# Shaping a minibinder against a cupin barrel

A histidine stands out in this binding site, its polar ring set on a loop among largely hydrophobic side chains. It belongs to the target, a Cupin 2 conserved barrel domain-containing protein from Weeksellaceae.

Target sequence: MLHAIVDQISKLEKPIIKIIFRNDNTRVVAFGLKEGLKLIDHQLPVDAKIMMLKGEIEIDSKIEVVNLKTYDEYEIPRKVIHQVTSKQDAMMLVILNFSEKKI

Starting binder, a helical protein of 80 residues: MLKKLKKSFKRLLKKQPALFIVVAEAYEDEFVEILREEFKKEGLSKKEFKKFLKRFWKKVDEGEYEDIVEKVAKRLLKNQ

Backbone model:
Amino acid sequence: MLHAIVDQISKLEKPIIKIIFRNDNTRVVAFGLKEGLKLIDHQLPVDAKIMMLKGEIEIDSKIEVVNLKTYDEYEIPRKVIHQVTSKQDAMMLVILNFSEKKI
Amino acid sequence: MLKKLKKSFKRLLKKQPALFIVVAEAYEDEFVEILREEFKKEGLSKKEFKKFLKRFWKKVDEGEYEDIVEKVAKRLLKNQ
């Protein structure tokens, strides 16, 4: 599964996305980004935990700019607009936890 | 309905369909509401919408989402 993403990162001019795990409360998404590609500005309704598996990305959250390299971890707070730029062919896991429900 | 989220969905569908999927799944209730309203405007029934939605998520789970996401894009971008 992750092998397929790793083999394609350098070949695709668009983000590669694969949902590798999902249940009612959790989603784990694998991203592949060829160097120079971006995930354009977006926000999520839950905190997003990022775990780098390969390469380097830059995250611009408008409040701060951080760079992540292989095995770095970072958490983007919910409802914070951010963009991601690949600095070197990158693969990462993004973990979303929806277990907290408000009534 | 959240007008800002609908605008964001339209931008994502146009520029990065893969990212749209992640955001739409994270905002599932809002996505379902927004898409149902578009089905209503086209005169499509609740049964037709539920069938489409079930197929949509199945295709997303299988990783073969590009065709089905384009169908969502046509509905959301048609009245731009």

All structures were generated by a model, and effects on binding were predicted from them rather than measured. Each variant was made from, and compared with, the best design so far, called the template.

## 1. D61E and Y65L

Swapping in D61E and Y65L together left predicted binding about the same. In binder helix 4, D61 had formed a salt bridge with target R22, which the longer glutamate did not maintain. In helix 5, Y65 had grazed target I17, while leucine found no lasting partner. Neither original contact appeared essential, and the starting design remained the template.

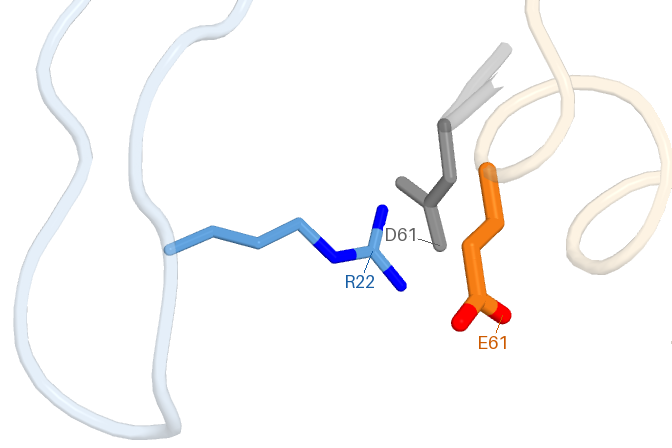
D61E beside target R22, with the old side chain in gray, the new one in orange and the target in blue. These views use one predicted model apiece and draw its polar contacts as dashes; the text counts only contacts that most of the models share.

## 2. L19K

The L19K swap was predicted to weaken binding greatly and was dropped. From binder helix 2, leucine had rested against target L39 and the site's histidine, H42. With lysine, the model could not place the binder reliably, probably because a charged group is costly to bury where a hydrocarbon had fitted.

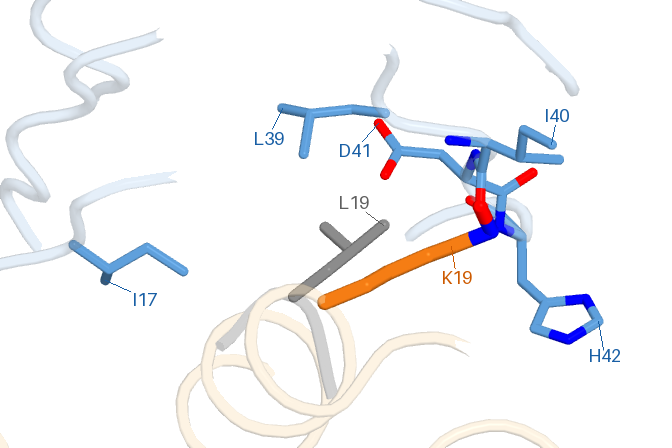
L19K with target I17, L39, I40, D41 and H42.

## 3. D67G

Predicted affinity hardly moved with D67G. Neither aspartate nor glycine at this helix 5 position engaged the target consistently. Glycine can loosen a helix, but no penalty was evident, and the template was unchanged.

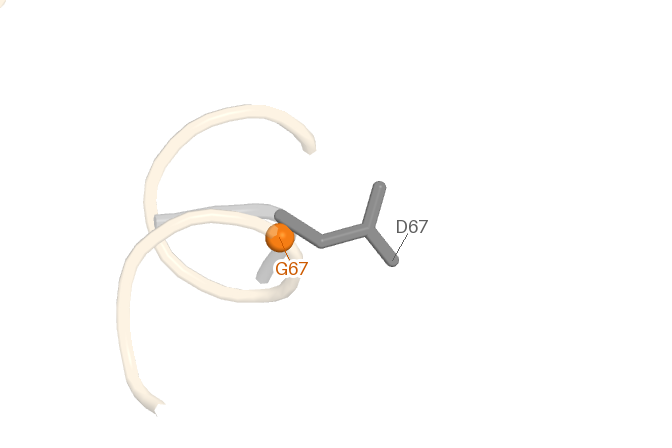
D67G, with no target residue near enough to draw.

## 4. L13A

L13A made a better predicted binder and became the template. This helix 1 position had no persistent target contact before or after. The gains appeared in binder helix 2, where A18 now met target P15 and I16, and I21 met target I17. The smaller side chain may have let the helices settle differently against the target.

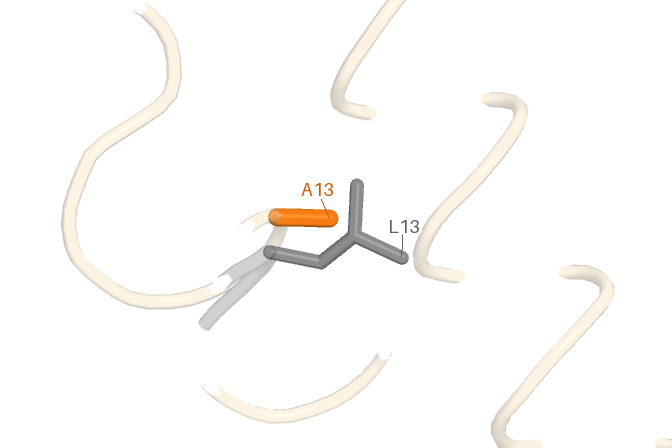
L13A, too far from the target for any of its residues to appear.

## 5. Y27S

With Y27S, the design was far less likely to bind, by the model. Tyrosine, in the loop after binder helix 2, had lain against target L44 and P45, whereas the serine variant had no dependable bound arrangement. Serine retains a hydroxyl but lacks the ring, suggesting that broad nonpolar surface was what mattered. Tyrosine was kept.

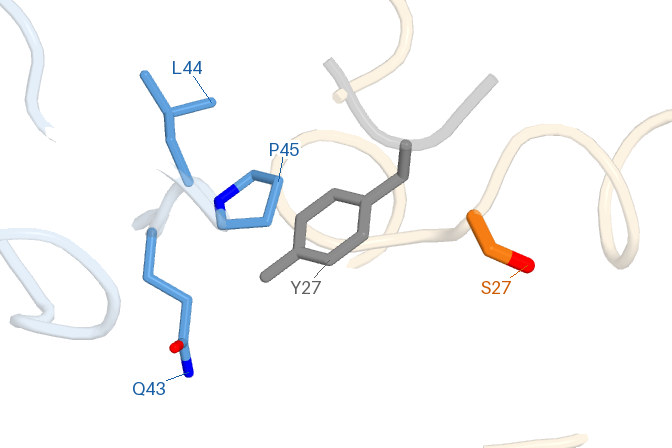
Y27S laid onto the earlier design's pose, with target Q43, L44 and P45.

## 6. G63S and E66M

Predicted binding was weaker with G63S and E66M, and neither was retained. Binder loop position 63 skimmed target K18 in both forms. In helix 5, E66 had leaned on target K14 and paired with its charge, while neutral methionine only brushed it.

Elsewhere, binder A18 lost target I16 and binder E28 lost its salt bridge to target R27, although binder E25 gained contact with that arginine. The lost charge pairs may have contributed, but the two swaps were not tested separately.

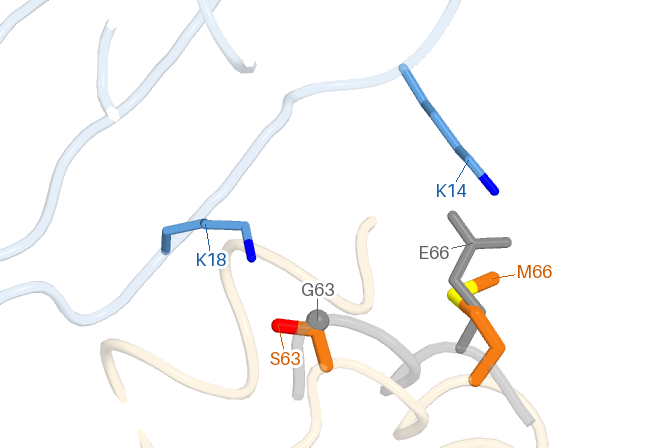
E66M and G63S with target K14 and K18.

## 7. M1D and K10L

Together, M1D and K10L were predicted to strengthen binding, and both entered the template. Neither the binder's first residue nor position 10 in helix 1 held a target contact in either form. Binder E25 gained packing against target R27, while binder R11 and V22 lost theirs against target I40 and V29, respectively. These changes did not explain the improvement, and neither swap could be credited alone.

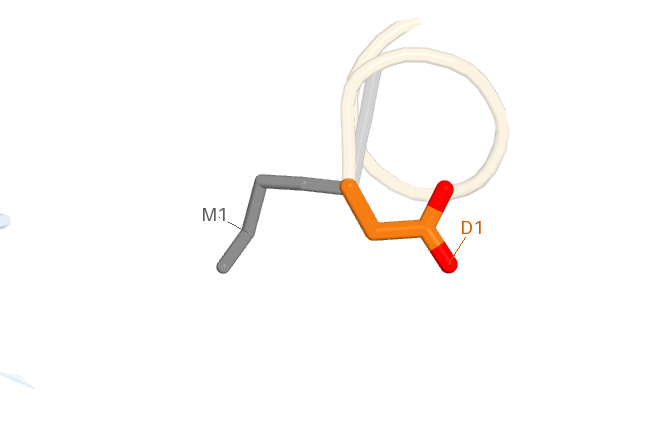
M1D, with no target residue within drawing range.

## 8. V22L

Predicted affinity was higher with V22L, which was carried forward. This helix 2 position faced a largely hydrophobic pocket in the target. Valine had touched F31 there, and the longer leucine reached L44 as well. Leucine also suits a helix better than β-branched valine does, though this comparison did not establish either feature as the cause.

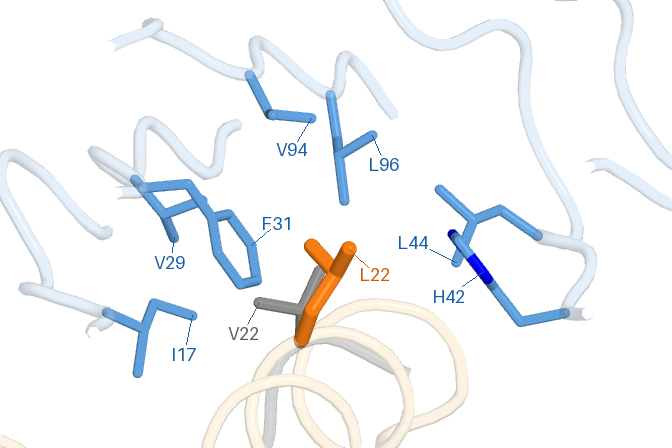
V22L among target I17, V29, F31, H42, L44, V94 and L96.

## 9. E66W

E66W made no appreciable difference to predicted binding. In this template, the helix 5 glutamate made only glancing contact with target K14. Tryptophan lay more fully against that lysine, as aromatic rings often do, but the swap was not adopted.

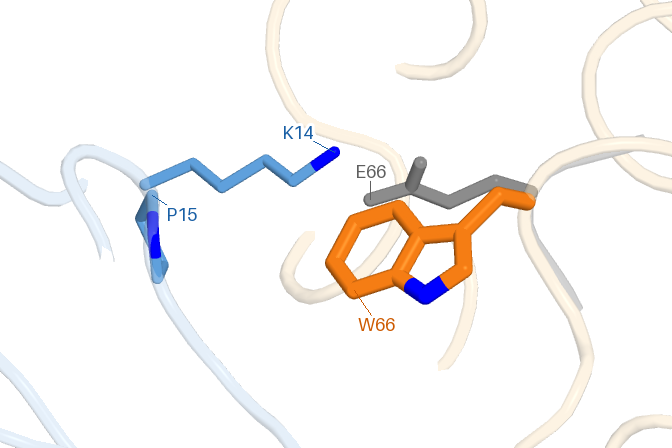
E66W near target K14 and P15.

## 10. L22H

The L22H variant was about as likely to bind as the template, by the model. Histidine preserved leucine's contacts with target F31 and L44 and added V94, while binder A26 lost touch with target L44. The pocket seemed to tolerate a polar ring, and leucine stayed.

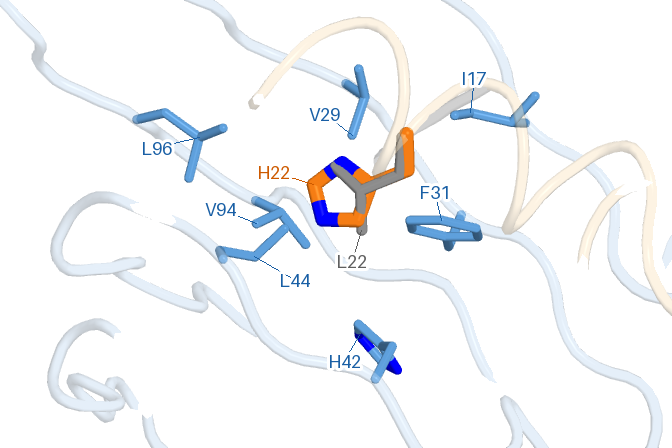
L22H facing target I17, V29, F31, H42, L44, V94 and L96.

## 11. L22G

Removing the side chain with L22G left predicted affinity roughly level, so the template stood. Glycine gave up leucine's packing against target F31 and L44 and merely grazed I17 and F31. Binder E28 replaced D61 as the salt-bridge partner of target R22, binder W57 met target I19, and D61 gained a backbone hydrogen bond to target K18.

These adjustments may have compensated. Even so, the result argued against pocket filling as a sufficient explanation for leucine's advantage over valine.

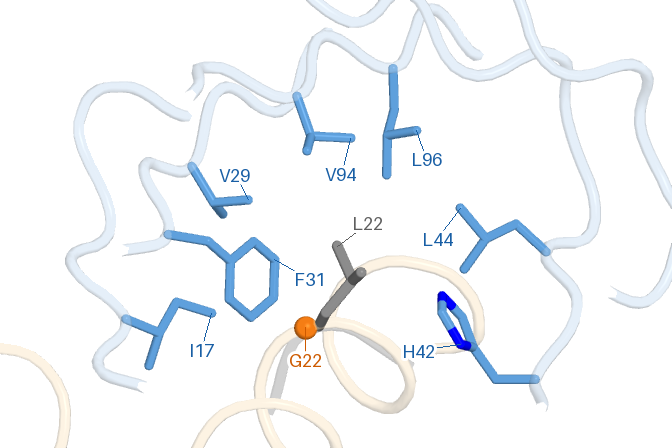
L22G with target I17, V29, F31, H42, L44, V94 and L96.

## 12. L22Y

L22Y was neither a better nor a poorer predicted binder. Beyond leucine's partners, target F31 and L44, tyrosine reached I17, V29, H42 and V94. The pocket had room for an aromatic ring, but wider contact brought no evident benefit, and leucine was retained.

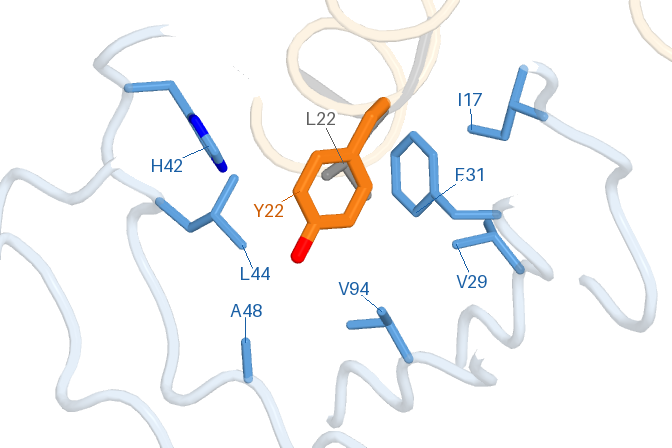
L22Y among target I17, V29, F31, H42, L44, A48 and V94.

## 13. R11Y

Predicted binding held steady with R11Y. Arginine in binder helix 1 had donated a hydrogen bond to the backbone of target D41, whereas tyrosine rested on target I40. A polar contact had apparently been traded for a nonpolar one of similar worth. The template kept arginine.

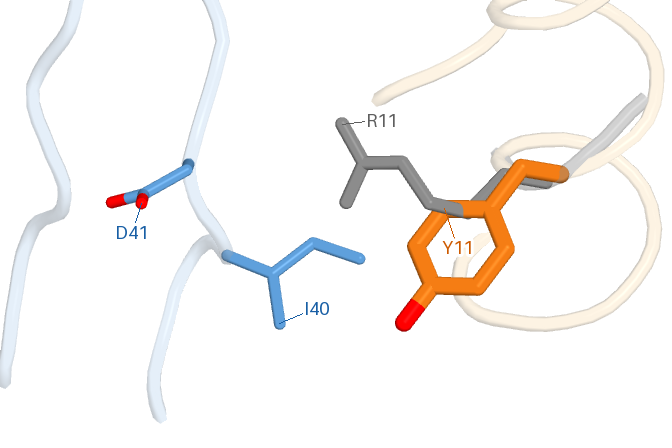
R11Y beside target I40 and D41.

## 14. L22F

L22F gave much the same predicted affinity as the template and was set aside. Phenylalanine retained target F31 and L44 and spread across I17, V29, H42, V94 and L96, while binder A26 lost target L44. Since this ring fared like tyrosine, the tyrosine hydroxyl had probably not been masking a gain.

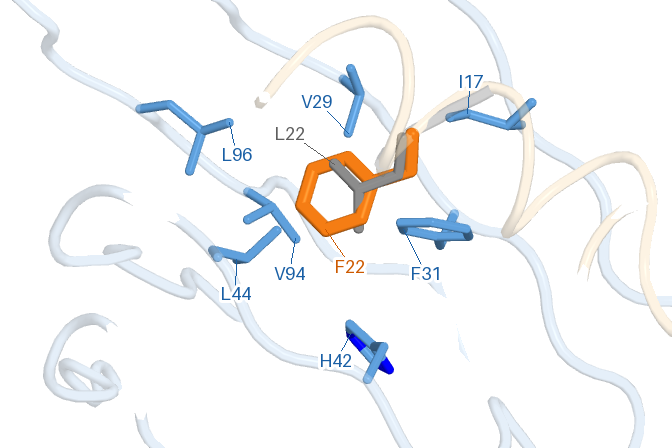
L22F surrounded by target I17, V29, F31, H42, L44, V94 and L96.

## 15. L22E and L44K

The binder swaps L22E and L44K were predicted to leave binding essentially unchanged, and neither was kept. Glutamate maintained contact with target F31 and L44 and formed a hydrogen bond to H42, which may have offset the cost of placing a charge in the pocket. The binder's own position 44, in a loop, made no sustained target contact as leucine or lysine.

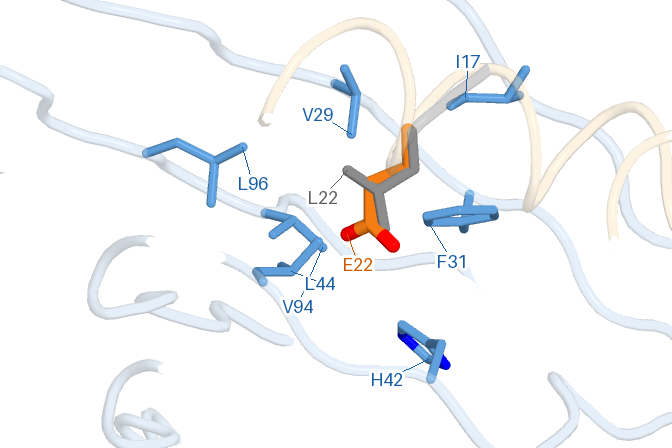
L22E with target I17, V29, F31, H42, L44, V94 and L96.

## 16. Q16I and A26F

Combining Q16I with A26F produced a far poorer predicted binder, which was discarded. Binder loop residue Q16 had touched target I40 and hydrogen-bonded to the backbone of K38 and I40. Isoleucine, whose side chain cannot form such bonds, lay against target P15, L39 and I40. In helix 2, A26 had fitted against target L44 and P45, and phenylalanine extended to R27, V29, V94 and L96 as well.

The binder shifted, separating its L22 from target L44, its E25 from target I19 and its D61 from target R22. Lost hydrogen bonds, added bulk or both could have been responsible.

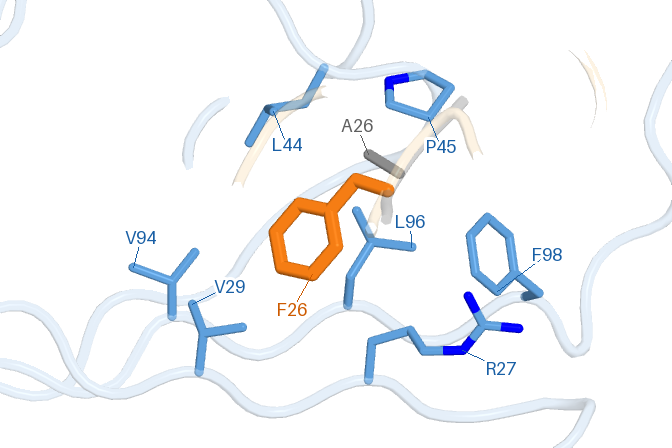
A26F with target R27, V29, L44, P45, V94, L96 and F98.

## 17. R11H and L22W

With R11H and L22W, predicted binding was comparable to the template's. Histidine lost arginine's hydrogen bond to target D41 and only skimmed I40. Tryptophan added target I17, V29, V94 and L96 to leucine's contacts. Binder E25 gained a backbone hydrogen bond to target R27, while binder A26 lost target L44. The pocket accommodated even this large ring, although opposing effects of the swaps could have cancelled. Neither was adopted.

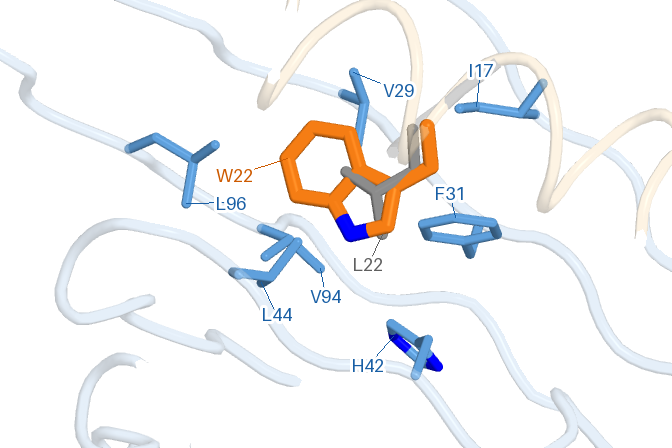
L22W among target I17, V29, F31, H42, L44, V94 and L96.

## The resulting design

The best design was variant 8, carrying M1D, K10L, L13A and V22L. Its predicted binding was far stronger than the starting design's, and its interface was modelled with confidence.

Final sequence: DLKKLKKSFLRLAKKQPALFILVAEAYEDEFVEILREEFKKEGLSKKEFKKFLKRFWKKVDEGEYEDIVEKVAKRLLKNQ

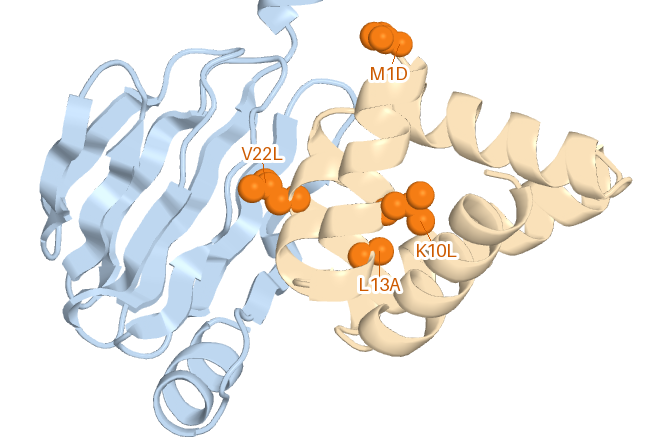
The whole final complex, with the target in pale blue, the binder in pale orange and side chains that differ from the start as orange spheres.

## What the target wanted from a binder

The predictions favored a nonpolar face on binder helix 2 and the following loop, notably leucine at 19 against target L39, I40 and H42, and tyrosine at 27 against target L44 and P45. Binder A18 and I21 covered target I17. At binder position 22, leucine outperformed valine, yet residues from glycine to large aromatics did about as well as leucine.

Around this face, binder L12 and K15 met target I40, while R11 and Q16 supplied hydrogen bonds to the nearby target backbone. The binder's acidic E25, E28 and D61 complemented target R22 and R27, though the D61 bridge appeared dispensable. Away from the interface, the model preferred alanine at 13 and the pair D1 and L10.

The changes to avoid, by these predictions, were lysine at binder position 19, serine at 27, Q16I combined with A26F and, less severely, G63S combined with E66M. Adding bulk to touch more of the target did not reliably raise predicted affinity.